# Side-chain replacements in a minibinder against an iron complex transport protein

The target is an iron complex transport system substrate-binding protein: MSFLNAVINKLEDEVLSEELQERVDLIQHKIKFMEQVTVACLDTENHLNFDLEGIINDAGGVLQADISQARVLIYLEKGAGMLEMMGIVPSLLNKDWPAVEYNRVYLLDDQAAEASDASAMVALLEDIAEMLYPGYFIFGNEGKNWSSFGV

The starting design is a 92-residue minibinder: SKRLEALLALLEEIEELVKDDEIFRKAFKKLKEKIEELIEEAEENGSDLDDVLEKILKVLMTFFKSFLKIREQWRRRRRRRGGRGRRRRRRR

The two are predicted to dock like this:
């Protein structure tokens, strides 16, 4: 049913598979009646990135090709840490974008975004779900894996 | 340390400079919080504070230059919106 369900179902480690499935199911159950959130993922040149679509969809997001249609922005730059992005991203923002107006701009650390195995993908799902539904989830990685910008 | 004191004074100056720009003011608050965390961590771990301060200074210079560039672009847009020189005419 979800992108991550398919990834987890291919795991041979049943203990890991069960743990990861429980974490995915928890998020899916909590958000299933919530409104989906429009999202744009951007690099530090404001180029759109669609690589995380599966995980974003699982977290209740819908990727947009038009930044002005996104209620949430997630900035991610390969090779740049959050400190570097904090210096660059302010100049990339347009005050007329809904995500800027409502303070829904987030920075995602490049290491966290690699999501190279199933465990890392589920951890990223949890972080994205917390970004998309603020106050509804607390996974403890804000300030480490990602940061809100302006709130 | 004298370098740290100079950095903290610089942070106050930048904060005053960007206070009237909502995007940069809010962004600077987050940047300042992160900078303070990095300095505290370096002091607790006995890390080379000079290396951390160098990284911080580079990021602050990027932030500052970006602010000045946006302010200049906004000034240019106001002149163009006033009807003067929106586009160069074709060269002869």
């Amino acid at each position: 049913m979800s992108f991550l369900n398919a990834v987890i179902n291919k795991l041979e480690d049943e203990v890991l598979s069960e743990e990861l499935q429980e974490r995915v199911d928890l998020i899916q159950h909590k958000i299933k009646f919530m409104e989906q959130v429009t999202v744009a993922c951007l690099d530090t040149e404001n180029h759109l990135n669609f690589d995380l679509e599966g995980i974003i969809n699982d977290a209740g997001g819908v990727l947009q090709a038009d930044i002005s249609q996104a209620r949430v922005l997630i900035y991610l730059e390969k090779g740049a840490g959050m400190l570097e992005m904090m210096g660059i991203v302010p100049s990339l923002l347009n005050k007329d974008w809904p995500a800027v107006e409502y303070n829904r701009v987030y920075l995602l650390d490049d290491q966290a975004a690699e999501a190279s195995d199933a465990s890392a993908m589920v951890a990223l799902l949890e972080d994205i779900a917390e970004m998309l539904y603020p106050g509804y989830f607390i996974f403890g990685n804000e300030g480490k894996n990602w940061s809100s910008f302006g709130v | 340390s004298k370098r740290l004191e100079a950095l903290l004074a610089l942070l106050e100056e930048i904060e005053e400079l960007v206070k009237d720009d909502e995007i940069f003011r809010k962004a600077f608050k987050k940047l300042k919080e992160k900078i303070e965390e990095l300095i505290e961590e370096a002091e607790e771990n006995g890390s080379d504070l000079d290396d951390v301060l160098e990284k911080i200074l580079k990021v602050l210079m990027t932030f500052f230059k970006s602010f000045l560039k946006i302010r200049e672009q906004w000034r240019r847009r106001r002149r163009r919106r006033g009807g003067r020189g929106r586009r160069r005419r074709r060269r002869r």

The site centres on a largely nonpolar helical stretch of the target, including Leu83, Met86, Gly87, Ile88, Pro90 and Ser91, flanked by Leu93, Lys95, Val100 and the terminal Phe149 to Val151. The binder faces it with helices 2 and 3. All structures, and all gains, losses and ties in binding, are computed rather than measured. Each candidate is compared with its parent sequence, the best design at that point.

## 1. Lys32 to Arg, Val59 to Ala

This variant should bind about as well as the parent sequence, which is retained. Binder position 32 has no stable contact either way. On helix 3, the smaller Ala59 keeps target Leu83 but loses Glu84, while binder Thr62 gains target Gly87 and Ile88, possibly compensating.

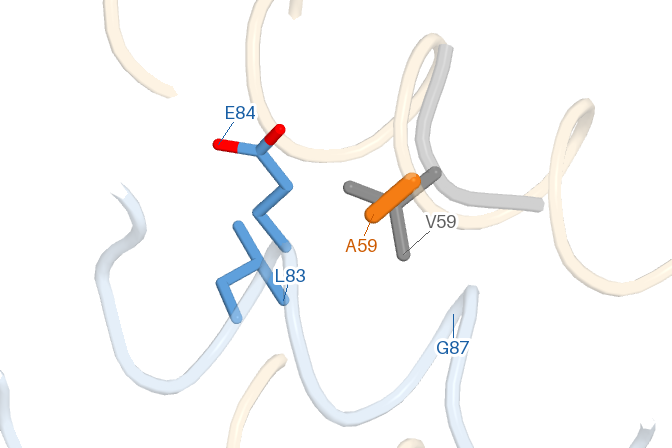
Val59 to Ala near target Leu83, Glu84 and Gly87, with the old side chain gray, the new one orange and target residues blue. Only one of the repeated predictions is pictured each time, with dashes for its possible hydrogen bonds; the text follows the consensus of the predictions, so the two can differ.

## 2. Ala27 to Leu, Val59 to Ala

With these replacements, predicted affinity falls sharply. On helix 2, Leu27 adds target Leu93 to alanine's contacts with Pro90 and Phe149, but binder Ile23 loses target Pro90, Leu93 and Val100. The larger side chain may crowd its neighbour.

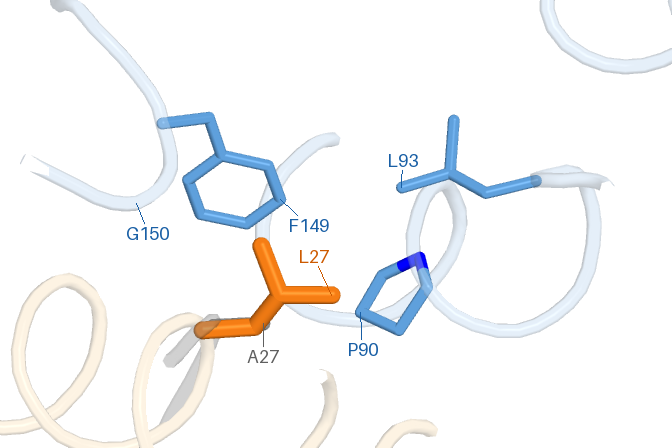
Ala27 to Leu near target Pro90, Leu93 and Phe149.

## 3. Ala27 to Leu, Lys34 to Gln, Lys55 to Arg

Once these replacements are made, the modelled interaction is severely undermined. Leu27 retains target Pro90 and Phe149, Gln34 retains target Met86, and Arg55 forms a new salt bridge with target Glu84. Binder Ile23 loses the same contacts as before, and the added charge pair does not rescue the candidate.

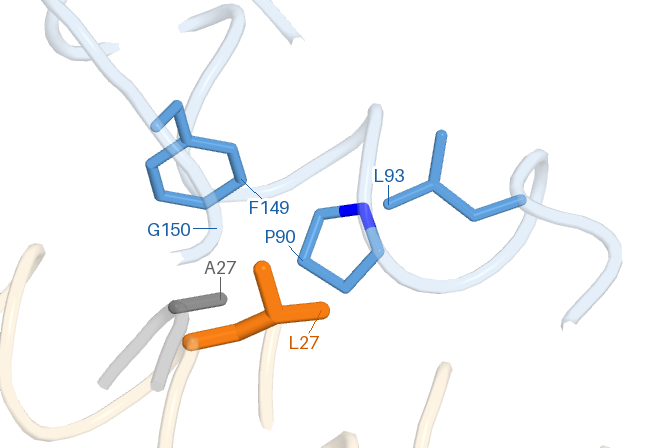
Ala27 to Leu beside target Pro90, Phe149 and Gly150.

## 4. Ala27 to Leu, Ser66 to Gly, Lys69 to Arg

The computed verdict on this variant is stabilizing for binding, and it becomes the parent sequence. Leu27 now reaches target Gly150 and Val151 as well as Pro90 and Phe149. Gly66 only grazes target Ser91, to which Arg69 makes a hydrogen bond that lysine lacked.

Binder Ile23 again loses the same contacts, so that loss alone cannot explain candidates 2 and 3. The helix 3 replacements may let leucine settle differently, although no contribution is isolated.

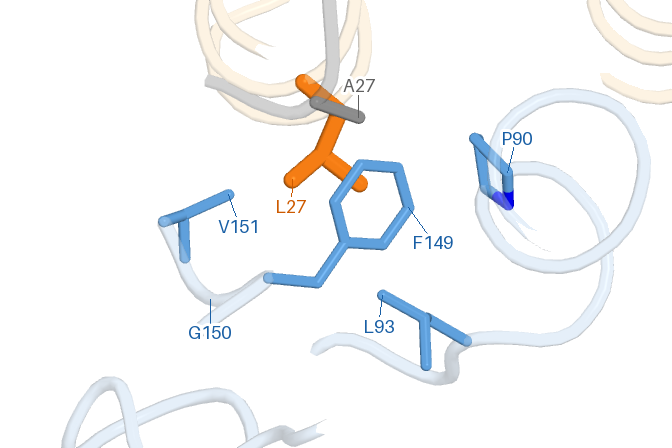
Ala27 to Leu near target Pro90, Phe149, Gly150 and Val151.

## 5. Leu31 to Met, Thr62 to Arg

Placed in the parent sequence, this pair shifts predicted binding very unfavorably. Met31 touches target Leu83 in addition to Met86, while Arg62 keeps target Ile88 but loses Gly87. The binder moves, taking its Leu27 off target Pro90, which suggests that the longer side chains fit poorly together.

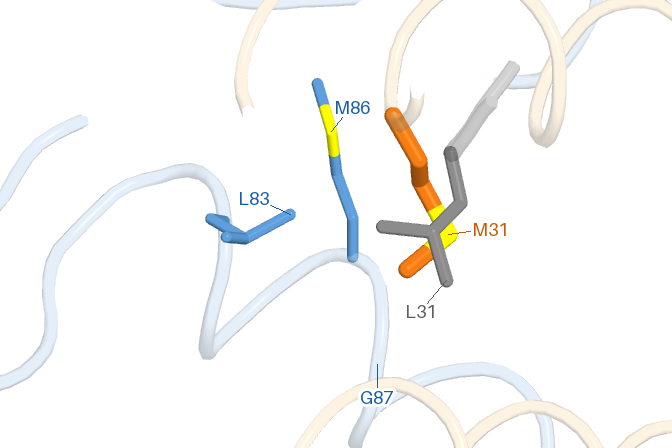
Leu31 to Met near target Leu83, Met86 and Gly87.

## 6. Phe24 to Ile, Phe63 to Leu

This variant is expected to bind far less tightly than the parent sequence, and it cannot be placed reliably on the target. In the parent, Phe24 covers target Pro90 and Ser91, and Phe63 covers target Gly87 and Pro90. Flat aromatic rings plausibly match the proline ring and exposed glycine backbone better than branched side chains do.

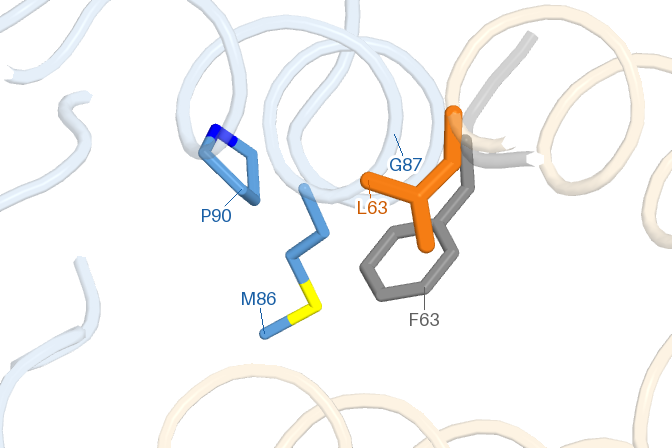
Phe63 to Leu near target Met86, Gly87 and Pro90.

## 7. Lys26 to Asn, Leu31 to Ala, Phe63 to Leu

With these replacements, computed affinity drops steeply, and no dependable binding mode emerges. The original side chains rest on target Val151, Met86, and Gly87 with Pro90, respectively. Shrinking all three probably removes too much nonpolar surface.

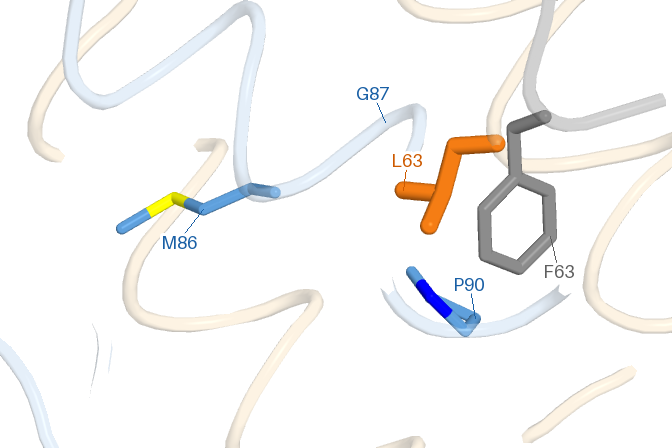
Phe63 to Leu beside target Met86, Gly87 and Pro90.

## 8. Leu27 to Ile, Leu31 to His

Once both leucines are replaced, the predicted interaction is greatly weakened and its geometry becomes uncertain. Isoleucine branches close to the backbone and may not reproduce leucine's fit against target Pro90 and Phe149 to Val151. Histidine brings polar atoms to a position that faced the nonpolar target Met86.

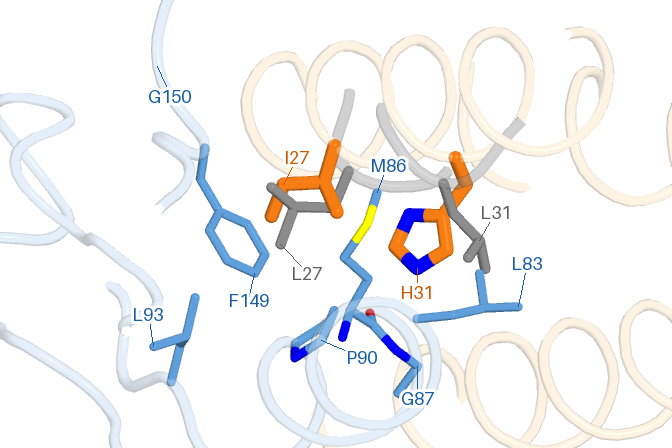
Leu27 to Ile and Leu31 to His near target Met86, Pro90 and Phe149.

## 9. Leu31 to Ile, Leu38 to Ile

The prediction for this variant is strongly destabilizing for binding. Ile31 keeps target Met86 and adds Leu83, which binder position 38 also still touches. However, the binder shifts, so that Phe24 leaves target Ser91 and Leu27 leaves target Pro90. Shape appears to matter even when size and hydrophobicity are conserved.

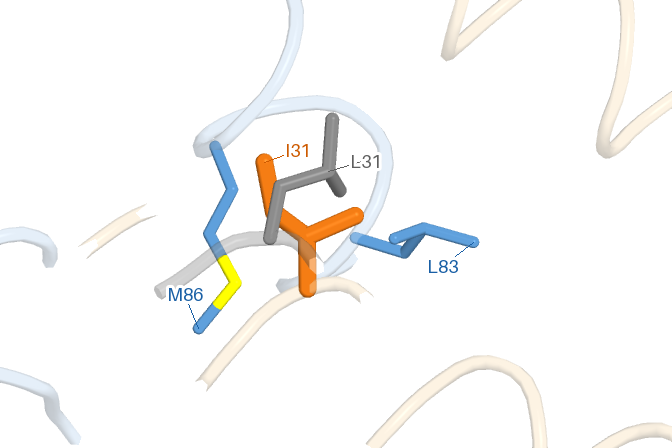
Leu31 to Ile near target Leu83 and Met86.

## 10. Thr62 to Ser, Phe63 to His, Trp74 to Phe

Introduced together, these replacements shift modelled binding far in the unfavorable direction, leaving no trustworthy pose. In the parent sequence, Thr62 and Phe63 together cover target Gly87, Ile88 and Pro90, whereas Trp74 only brushes target Lys95. The smaller, more polar ring at position 63 is a plausible but unisolated cause.

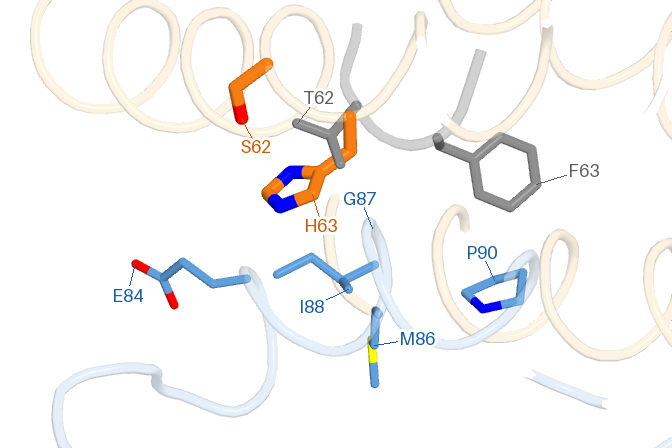
Phe63 to His and Thr62 to Ser, overlaid on the parent pose, near target Gly87, Ile88 and Pro90.

## 11. Leu27 to Arg, Phe63 to Asn

This variant should bind much less tightly than the parent sequence, and its position on the target is unresolved. Both original residues touch target Pro90. Charged or polar groups are costly to bury there without partners, which probably accounts for the result.

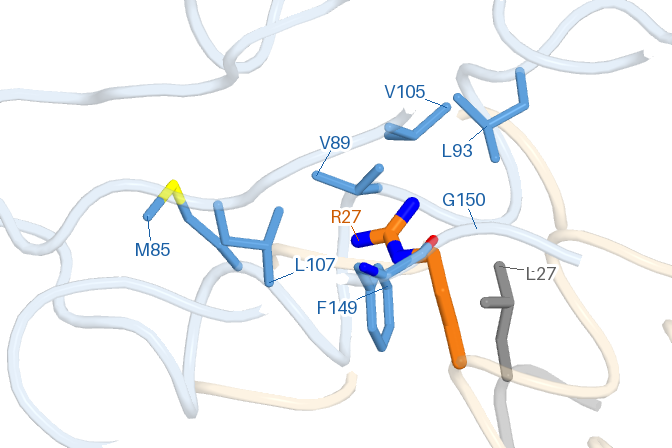
Leu27 to Arg, overlaid on the parent pose, near target Val89, Leu93 and Phe149.

## 12. Ile23 to Ser, Arg69 to Lys

With this pair, predicted affinity falls a long way. The binder repositions, and Ser23 touches target Phe149 where isoleucine reached Lys95 and Val151. Lys69 still hydrogen-bonds to target Ser91, at its backbone. Lost nonpolar bulk at position 23 may be responsible, though the return to lysine could contribute.

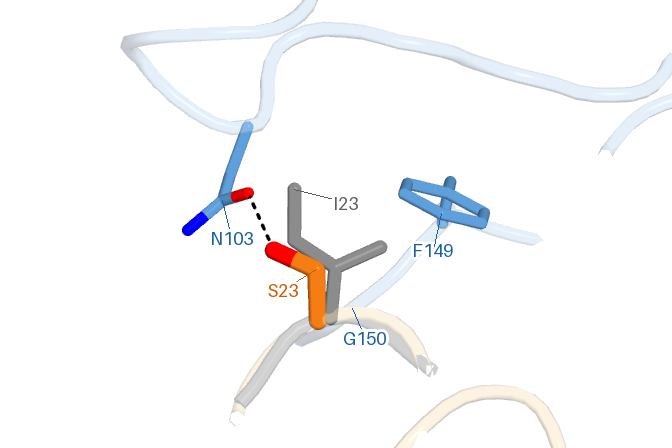
Ile23 to Ser near target Asn103, Phe149 and Gly150, with the parent binder overlaid on the new pose.

## 13. Ile23 to Phe, Val59 to Ala

Once these replacements are made, the modelled interaction is strengthened, and the candidate becomes the parent sequence. Phe23 keeps target Lys95 and Val151 and recovers Leu93 and Val100. Ala59 retains target Leu83 but loses Glu84. Elsewhere, binder Lys34 gains target Met82, and binder Phe63 forms a backbone-to-backbone hydrogen bond with target Gly87. Because Ala59 accompanies a neutral result in candidate 1, the broad ring of Phe23 is the likelier source of the gain.

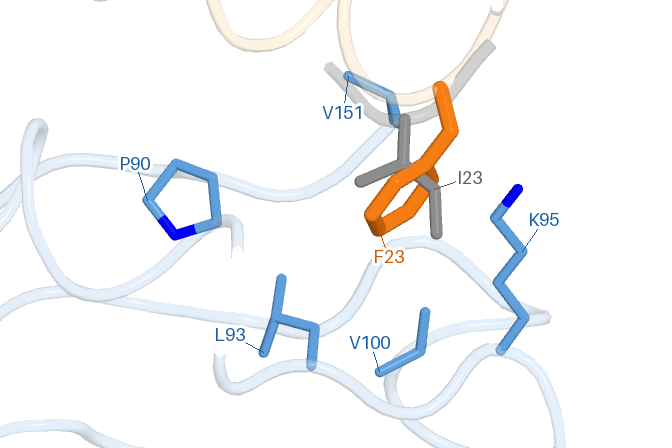
Ile23 to Phe near target Leu93, Lys95, Val100 and Val151.

## 14. Glu37 to Lys, Lys55 to Arg, Thr62 to Ser

The computed verdict is roughly neutral for binding, so the parent sequence stands. Position 37 gives up a marginal contact with target Gly143. Arg55 lies against target Leu83, which lysine only skimmed, and pairs with Glu84, while Ser62 keeps target Gly87 but loses Ile88. These effects may cancel or simply be small.

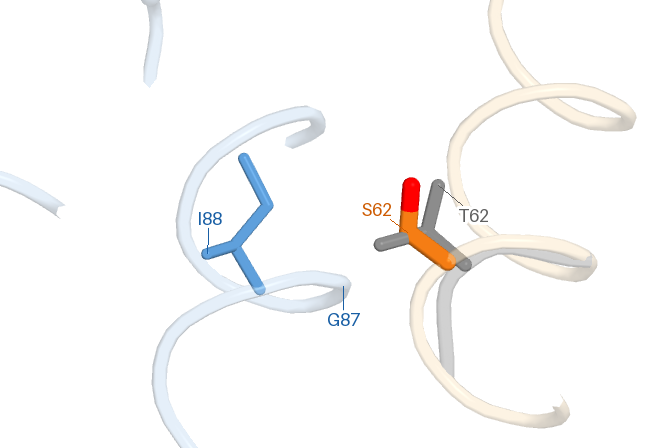
Thr62 to Ser near target Gly87 and Ile88.

## 15. Thr62 to Leu, Gly66 to Gln

Placed in the parent sequence, these replacements make predicted binding much less favorable. Leu62 keeps target Ile88 but trades Gly87 for Glu84, and Gln66 gains packing and a hydrogen bond with target Ser91. The contacts do not readily explain so large a loss, though added bulk may hinder the close approach of helix 3.

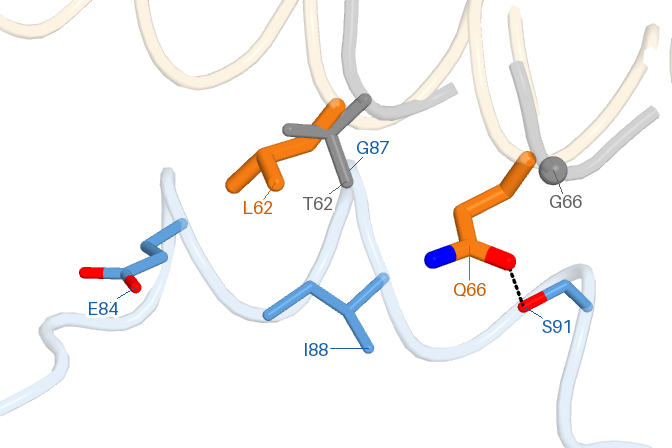
Thr62 to Leu and Gly66 to Gln near target Glu84, Gly87, Ile88 and Ser91.

## 16. Lys55 to Arg, Ile70 to Val, Gln73 to Glu

This variant should bind about as tightly as the parent sequence and is not carried forward. Val70 preserves isoleucine's contact with target Ser91, and binder position 73 makes no lasting contact in either form. Arg55 again forms a salt bridge with target Glu84 without evident benefit, perhaps because water competes for both charges.

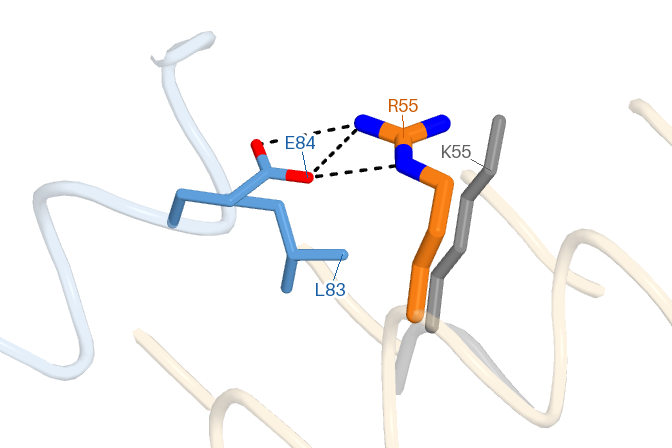
Lys55 to Arg near target Leu83 and Glu84.

## The final design and what the target wants

The best design is candidate 13: SKRLEALLALLEEIEELVKDDEFFRKLFKKLKEKIEELIEEAEENGSDLDDVLEKILKALMTFFKGFLRIREQWRRRRRRRGGRGRRRRRRR

It carries Ile23 to Phe, Ala27 to Leu, Val59 to Ala, Ser66 to Gly and Lys69 to Arg. Its interface is confidently modelled, and its predicted binding is far better than that of the starting design.

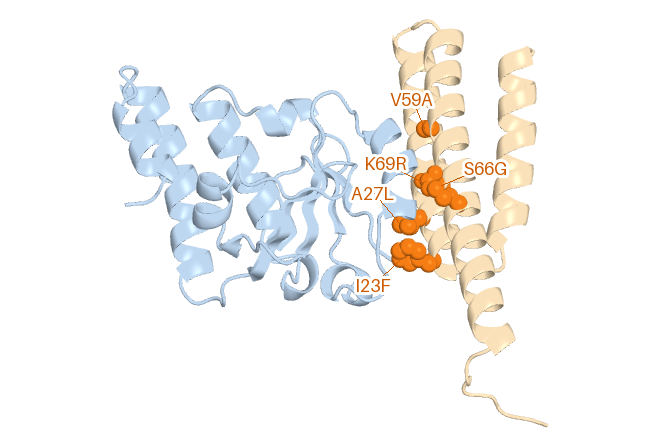
The final complex, with the target pale blue, the binder pale orange and side chains that differ from the start as orange spheres.

The predictions favor a nonpolar cluster of binder Phe24, Leu27 and Phe63 around target Pro90, extended by binder Phe23 toward target Leu93, Val100 and Val151. Leu27 depends on context, faring well only alongside Gly66 and Arg69. Along helix 3, compact residues are preferred: alanine or valine at 59, threonine or serine at 62, and glycine at 66. Binder Lys34 and Leu38 cover target Met82, Met86 and Leu83. Polar contacts complete the interface, with binder Asp21 paired to target Lys95 and binder Lys30 bonded to the backbone of target Ser148.

The predictions also favor keeping binder Leu31, although it is not among the final steady contacts. Every candidate replacing it or Phe63 fares far worse, always with other replacements present. Combinations that put polar residues into the nonpolar cluster or bulky ones at binder positions 62 and 66 are best avoided, and a salt bridge to target Glu84 brings no clear predicted gain.